# Nanobody substitutions against a Hydrogenophilaceae RNA-binding protein

The target is an RNA-binding protein from Hydrogenophilaceae, or possibly one domain of it.

Target sequence: MAALTIDSDQRRALRAQAHHLKPVVMIASKGLTPAVLAEIDRALTAHELIKIRVTGAERDIRAQYLETICDTLDCAPVQLLGNLLLVWRPNPEKRAETPRASRAKTADNNNAAAFVRRARRQALTKKRNHS

Starting nanobody, numbered sequentially along the chain: QWQLVESGGGLVQAGGSLRLSCTASGFTIGDVHMGWYRQTAGNEREWVAFILIAGRLIYADSVKGRFTISRDNAKNTVYLQMNSLKPEDTAVYYCAALEPNTWPLSWGQGTPVTVSS

Computed backbone of the complex, before any changes:
């Protein structure tokens, strides 16, 4: 298992897309537990590009978390900024649901809308139903 | 209600291999994250390996490349294959189940593993 490699152009584009994202996972004093890693994996599958907030850790430890997360979950490190980690992992299932861009049909628009609603519903519903 | 029973621990020489088994009753292992913790004398338990509900395997850095976790849903059993064992792997190994939304973990009584030099 290994971190994904992305080039500087991809990294720049992902940072721009992520500018307004809110953190969806928090790493607290217990660190990278199996529960946290499972939550990050689920979030990457649902959203592909996510922010992770780290509390109570120095920069060296936050950098170690970023490296460990990406090596463990096969994702790309996009940015370490303050107490935020930005990671990305493409989901082949979502890409298989989106036809080629050369087909400019209503299905592509419907797929995108359905894709967003499914991902948002899954994230919100799963968090609320998990008690 | 939940029960986890570990087996397969014992004494093994460094460089050797051992396979731990964990059979669950009272729940279906495919519905939760399943894995292993270990504890050495005087230290806190540390996680070792987990298999997530969706099937992704995660490993602690200290065991990557040497340990392999797997599950058999038909037998409701999780396995930890431990290869290239080192004296620092000596510990009591606990099988653990982690529900997606809840803490604390459920775990068994543990199975001791001793790796001699």
């Amino acid at each position: 298992m290994a971190a994904l490699t992305i080039d500087s152009d991809q990294r720049r584009a992902l940072r721009a897309q992520a500018h307004h994202l809110k953190p969806v996972v928090m790493i607290a004093s217990k660190g990278l537990t199996p529960a946290v890693l499972a939550e990050i994996d689920r979030a990457l599958t649902a959203h592909e590009l996510i922010k992770i907030r780290v509390t109570g850790a120095e920069r060296d430890i936050r950098a170690q978390y970023l490296e460990t997360i990406c090596d463990t979950l096969d994702c790309a490190p996009v940015q370490l900024l303050g107490n935020l980690l930005l990671v990305w992992r493409p989901n082949p299932e979502k890409r298989a649901e989106t036809p080629r861009a050369s087909r400019a049909k209503t299905a592509d628009n419907n797929n995108a809308a359905a894709f967003v609603r499914r991902a948002r519903r899954q994230a919100l519903t799963k968090k609320r139903n998990h008690s | 209600q939940w029960q986890l029973v570990e087996s397969g621990g014992g004494l093994v020489q460094a460089g050797g291999s051992l396979r731990l088994s964990c059979t669950a009753s009272g729940f279906t292992i495919g519905d939760v994250h399943m894995g292993w913790y270990r504890q050495t004398a005087g230290n806190e338990r540390e996680w070792v390996a987990f298999i997530l509900i969706a099937g992704r395997l995660i490993y602690a850095d200290s065991v990557k490349g040497r340990f392999t976790i797997s599950r058999d849903n038909a037998k409701n059993t999780v396995y930890l294959q431990m290869n290239s064992l080192k004296p620092e792997d000596t510990a009591v190994y606990y099988c653990a189940a982690l529900e997606p939304n809840t803490w604390p973990l459920s775990w068994g009584q543990g199975t001791p593993v001793t790796v001699s030099s």

All structures and binding effects here are computed rather than measured.

## Round 1: L98D

What happens when the nanobody's Leu98, in CDR3, becomes aspartate?

Prediction: Computed affinity falls sharply. Leu98 rests against target Pro34 and Ala35, whereas the variant has no reliable pose. These nonpolar neighbors probably cannot compensate a carboxylate for the water it loses.

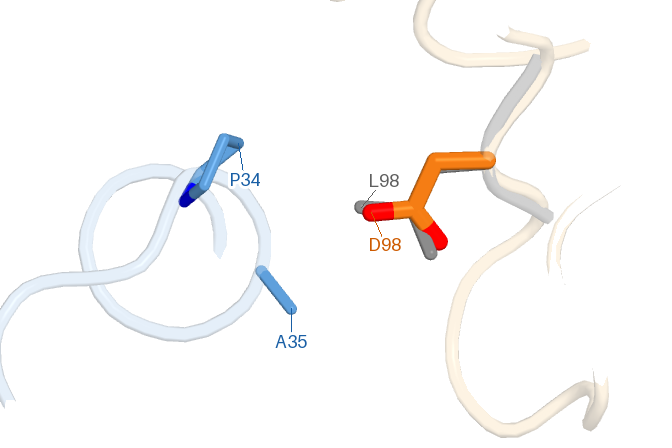
L98D laid onto the parent's pose, with the old side chain gray, the new one orange, and target Pro34 and Ala35 blue. Throughout, dashed lines are the polar contacts of just the one model drawn; a bond that most other predictions lack is treated as absent in the text.

## Round 2: W103E

How does glutamate fare in place of Trp103, also in CDR3?

Prediction: The variant is predicted to bind more tightly and becomes the parent. Trp103 only grazes target Ala35, while Glu103, in a shifted pose, forms a salt bridge with target Lys30. That charge pairing may explain the gain.

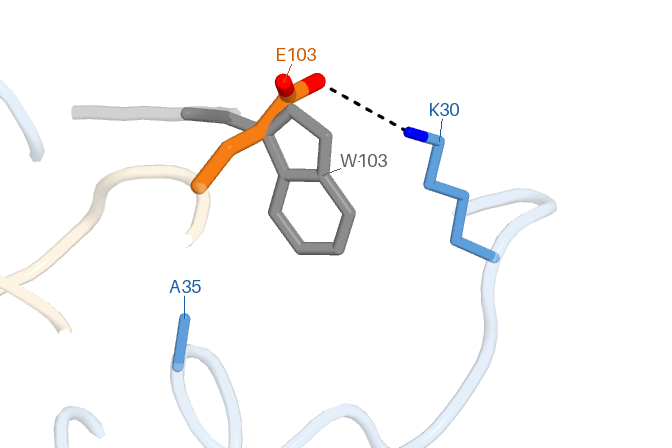
W103E with target Lys30 and Ala35.

## Round 3: F50V and L98Y

What if CDR2's Phe50 shrinks to valine while CDR3's Leu98 grows to tyrosine?

Prediction: The calculation strongly disfavors the pair. Both original residues lie against target Pro34, and no convincing complex emerges without them. A cavity at 50 or crowding at 98 could be responsible.

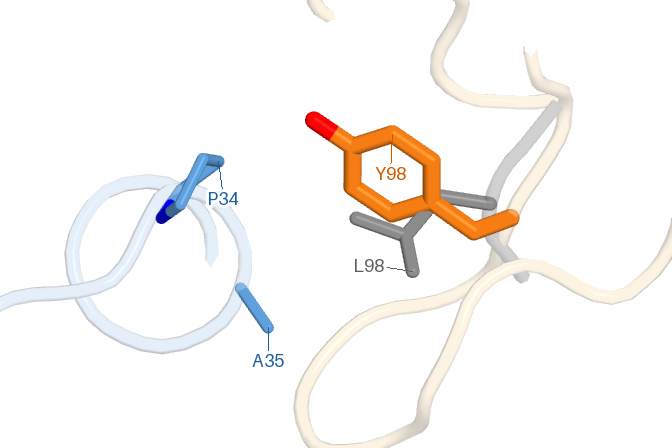
L98Y with target Pro34 and Ala35.

## Round 4: R56K

What does exchanging CDR2's Arg56 for lysine do?

Prediction: It is expected to diminish binding. Arg56 forms salt bridges with target Asp41 and Asp74 and a hydrogen bond to the backbone of target Leu73. Lysine still touches Asp41 and Leu73 but keeps only the Asp74 bridge, suggesting that its single amine cannot serve as many partners as arginine's broad guanidinium.

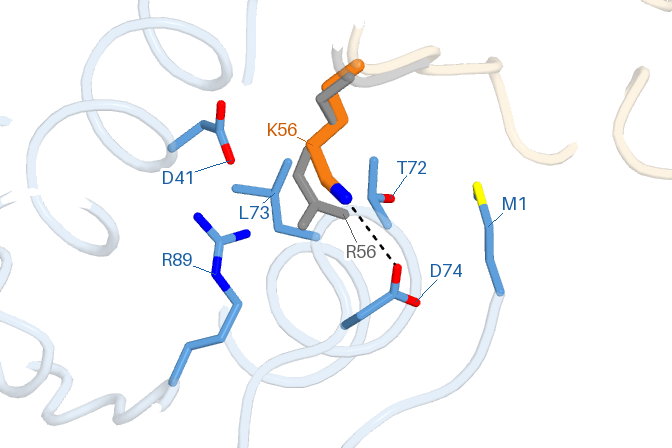
R56K with target Asp41, Leu73, Asp74 and Arg89.

## Round 5: I58W and Y59T

Suppose CDR2 takes tryptophan at 58 and threonine at 59: what follows?

Prediction: This variant is predicted to bind far worse, and its placement is uncertain. In the parent, Ile58 nestles among target Pro34, Leu37 and Thr72, while Tyr59 has no lasting contact. Tryptophan may be too large, though the two effects cannot be separated.

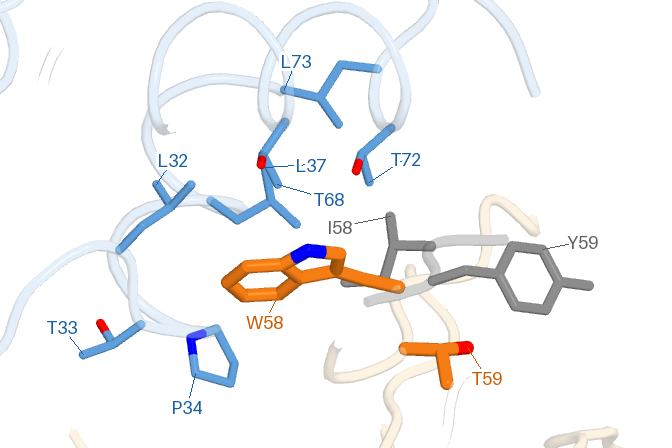
I58W and Y59T with target residues including Pro34, Leu37 and Thr72.

## Round 6: F50W

How does tryptophan compare with Phe50 in CDR2?

Prediction: Modelled affinity falls steeply. Phenylalanine's packing against target Pro34 gives way to an unsettled pose. Aromatic faces suit proline rings, but this space may not hold the larger indole.

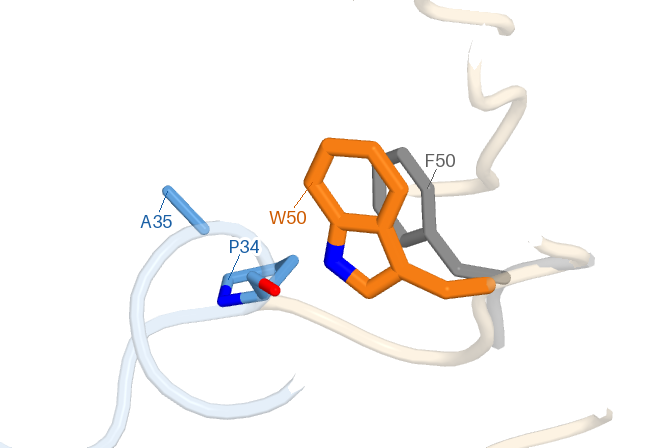
F50W laid onto the parent's pose, with target Pro34 and Ala35.

## Round 7: H33Y

And tyrosine for His33, in CDR1?

Prediction: Binding is predicted to be much weaker. His33 sits against target Ala38, and the variant finds no dependable arrangement. The longer ring system plausibly crowds the target helix.

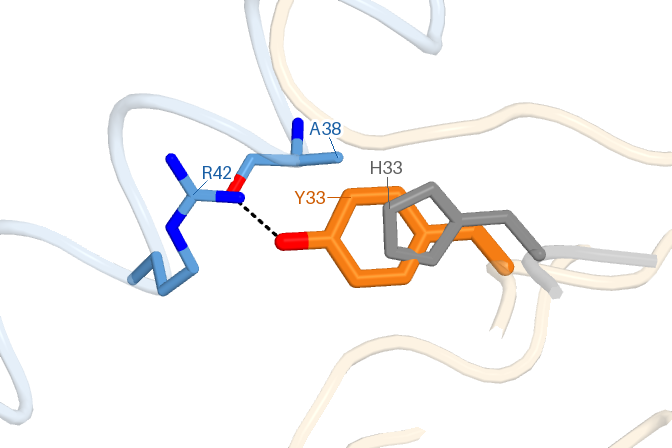
H33Y with target Ala38 and Arg42.

## Round 8: L52E

What comes of turning CDR2's Leu52 into glutamate?

Prediction: The substitution is heavily disfavored by the calculation. Leu52 covers target Ala38 and Asp41, while the variant cannot be placed with confidence. Glutamate would likely sacrifice nonpolar packing and repel Asp41.

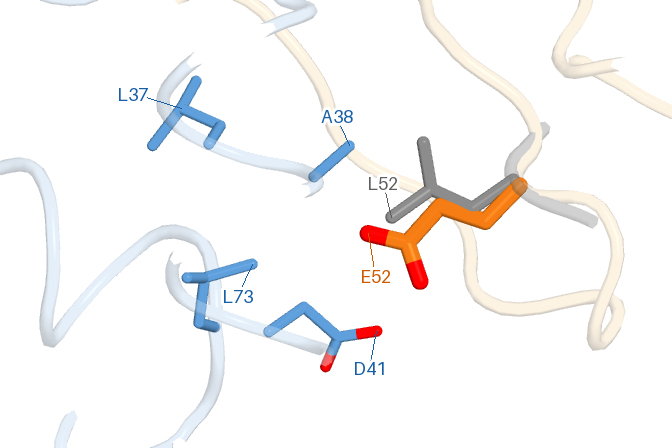
L52E laid onto the parent's pose, with target Leu37, Ala38, Asp41 and Leu73.

## Round 9: R56E

What if the charge at CDR2 position 56 is reversed?

Prediction: The nanobody is expected to bind far more weakly. No clear pose survives, presumably because glutamate faces target Asp41 and Asp74, arginine's former partners. Nearby target Arg89 apparently cannot compensate.

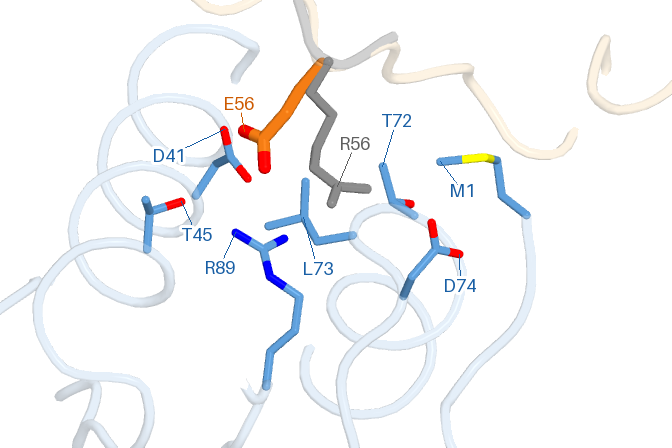
R56E laid onto the parent's pose, with target Asp41, Asp74 and Arg89.

## Round 10: R56H and N101Q

How do histidine at CDR2 position 56 and glutamine at CDR3 position 101 fare together?

Prediction: They are predicted to diminish binding greatly, leaving the pose undefined. Arg56 supplies salt bridges, whereas Asn101 merely brushes target Ala35 and Glu39. Suspicion falls on position 56, but this pair cannot settle the matter.

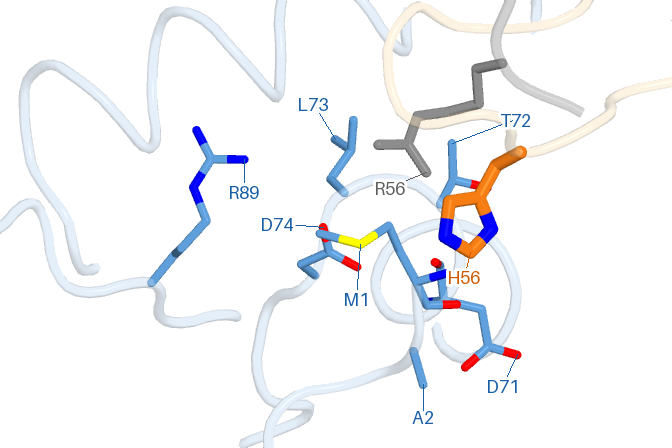
R56H with target Leu73, Asp74 and Arg89.

## Round 11: R56H

What does that histidine do alone?

Prediction: Computed affinity again falls a long way, with no trustworthy pose, so R56H needs no help from N101Q. Short and mostly neutral, histidine probably cannot bridge target Asp41 and Asp74.

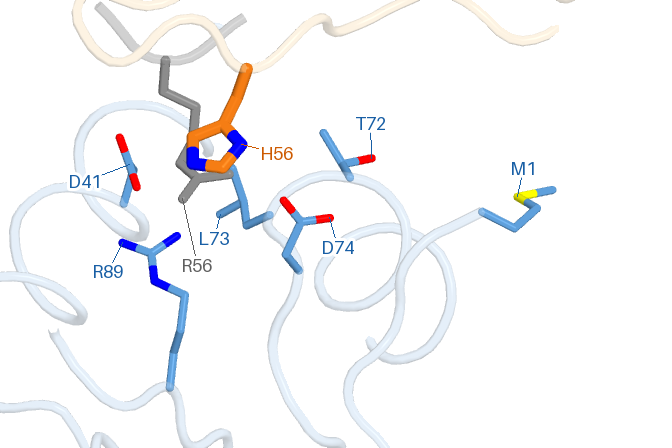
R56H with target Asp41, Leu73 and Asp74.

## Round 12: L98A

Where does alanine at CDR3 position 98 leave the design?

Prediction: It is predicted to bind worse. Alanine loses leucine's hold on target Pro34 and Ala35, and the bridge from nanobody Glu103 to target Lys30 also disappears. A short side chain seems to cost packing here, though it does less harm than aspartate.

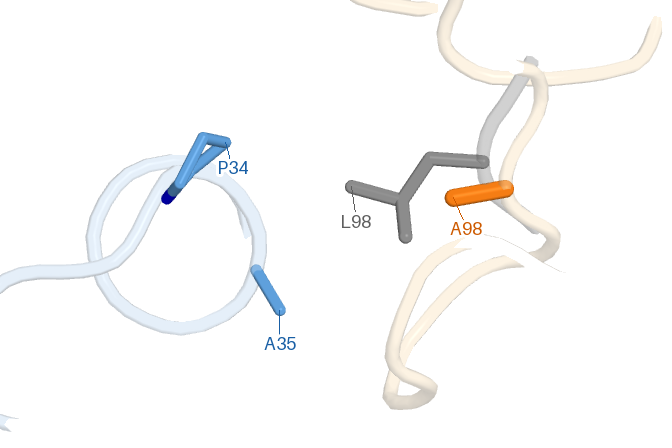
L98A with target Pro34 and Ala35.

## Round 13: V32Y and Y59R

What about tyrosine for CDR1's Val32, together with arginine for CDR2's Tyr59?

Prediction: The pair is predicted to boost binding and joins W103E in the parent. Position 32 has no persistent target contact before or after, and Arg59 gains only a glancing one with target Met1. The pose shifts, and nanobody Arg56 loses its hydrogen bond to target Leu73. These contacts do not explain the gain, and neither substitution can claim it alone.

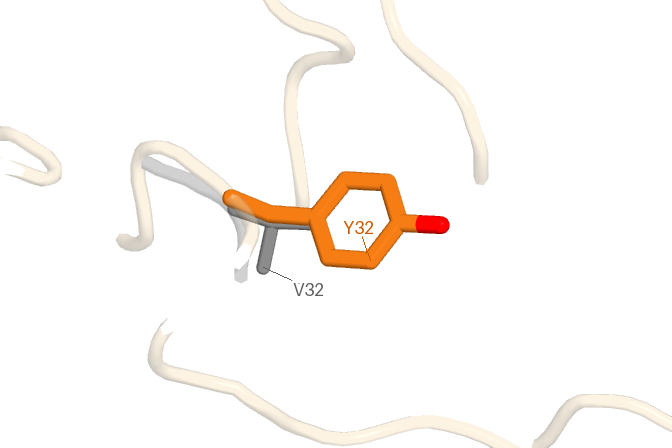
V32Y, with no target residue near enough to draw.

## Round 14: L52I

What changes when CDR2's Leu52 becomes its isomer, isoleucine?

Prediction: Expected affinity falls. Both side chains meet target Ala38 and Asp41, so the contacts offer no explanation. Branching nearer the backbone may fit less comfortably.

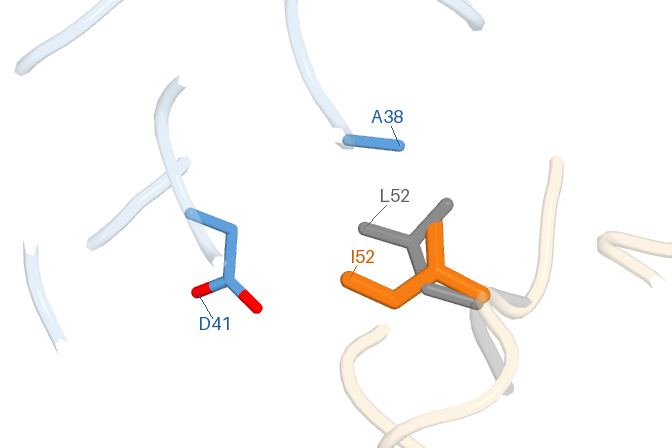
L52I with target Ala38 and Asp41, the parent laid onto the variant's pose.

## Round 15: H33M

How does flexible methionine serve in place of CDR1's His33?

Prediction: The calculation disfavors it. Met33 keeps the contact with target Ala38 and extends to Pro34 and Ala35, but nanobody Leu98 loses its packing on those two. Methionine appears to displace a useful neighbor.

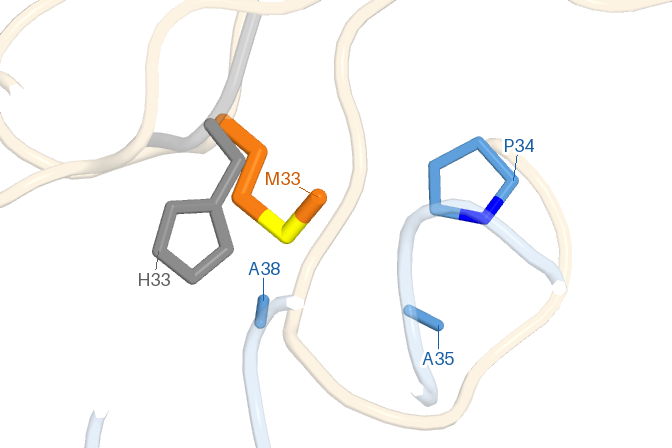
H33M with target Pro34, Ala35 and Ala38.

## Round 16: P104R

What results when Pro104, in CDR3, becomes arginine?

Prediction: Modelled affinity rises, making this variant the parent. Neither residue steadily touches the target. Elsewhere, nanobody Arg56 regains its hydrogen bond to target Leu73, and nanobody Glu103 settles against target Ala35, albeit near the like charge of target Glu39. The benefit may be indirect, through a change in loop shape.

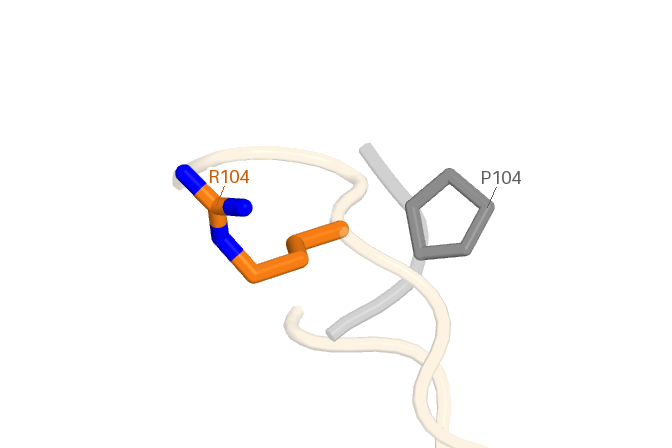
P104R, with no target residue within drawing range.

## Round 17: G30S

What is the effect of serine at CDR1's Gly30?

Prediction: Computed binding is about the same, and the parent stays. Neither residue engages the target consistently, which probably explains the tolerance.

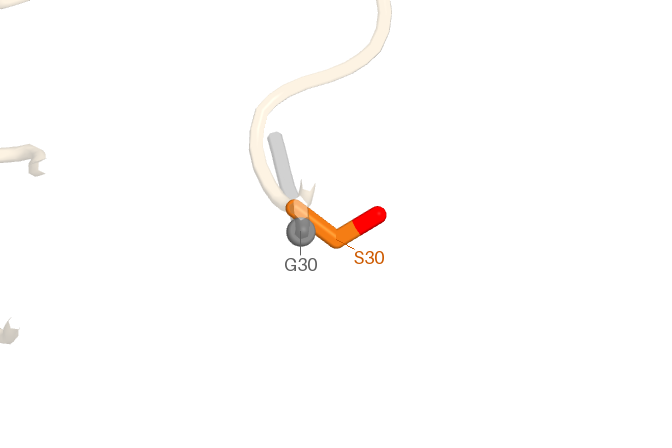
G30S, with no target residue close enough to show.

## Round 18: R59M

How does methionine compare with Arg59 in CDR2?

Prediction: The two are expected to bind about equally, so arginine is retained. A faint touch on target Met1 is traded for one on target Thr72, suggesting that positive charge is not essential here.

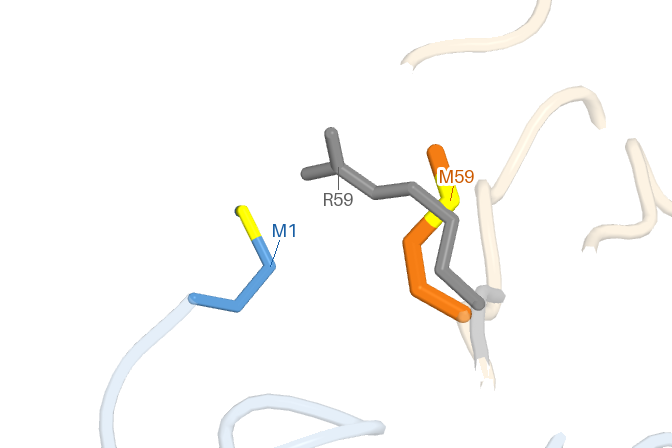
R59M with target Met1.

## What this target wants from a binder

The best design carries V32Y, Y59R, W103E and P104R. It is predicted to bind far more tightly than the start, with a confidently modelled interface.

Its sequence: QWQLVESGGGLVQAGGSLRLSCTASGFTIGDYHMGWYRQTAGNEREWVAFILIAGRLIRADSVKGRFTISRDNAKNTVYLQMNSLKPEDTAVYYCAALEPNTERLSWGQGTPVTVSS

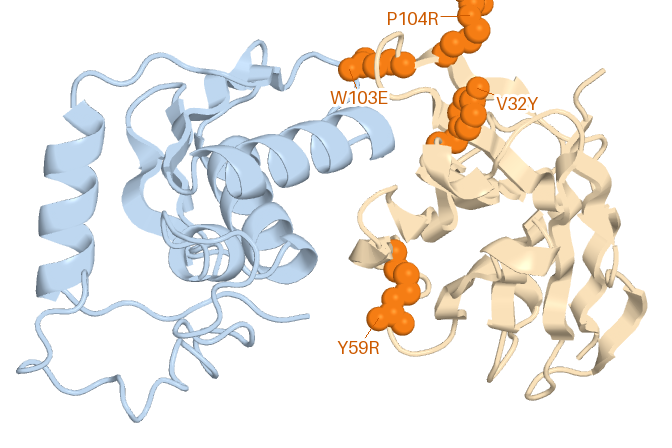
The final complex, with the target pale blue, the nanobody pale orange and side chains that differ from the start as orange spheres.

The predictions favor a closely fitted, largely nonpolar surface over the target helix bearing Pro34, Ala35, Leu37 and Ala38. Nanobody Phe50, Ile58, Leu98 and framework Trp47 surround target Pro34, while nanobody His33 and Leu52 cover target Ala38. Among the residues compared, histidine does best at 33, phenylalanine at 50, and leucine at 52 and 98.

At nanobody position 56 they favor arginine, which reaches target Asp41, Asp74 and the Leu73 backbone together. Glutamate is preferred to tryptophan at 103, although its bridge to target Lys30 is absent from the final model.

The calculations argue against enlarging or trimming the central packing residues, and against acids at 52, 56 or 98. The predicted gains come from positions with little or no initial target contact, with the core left intact.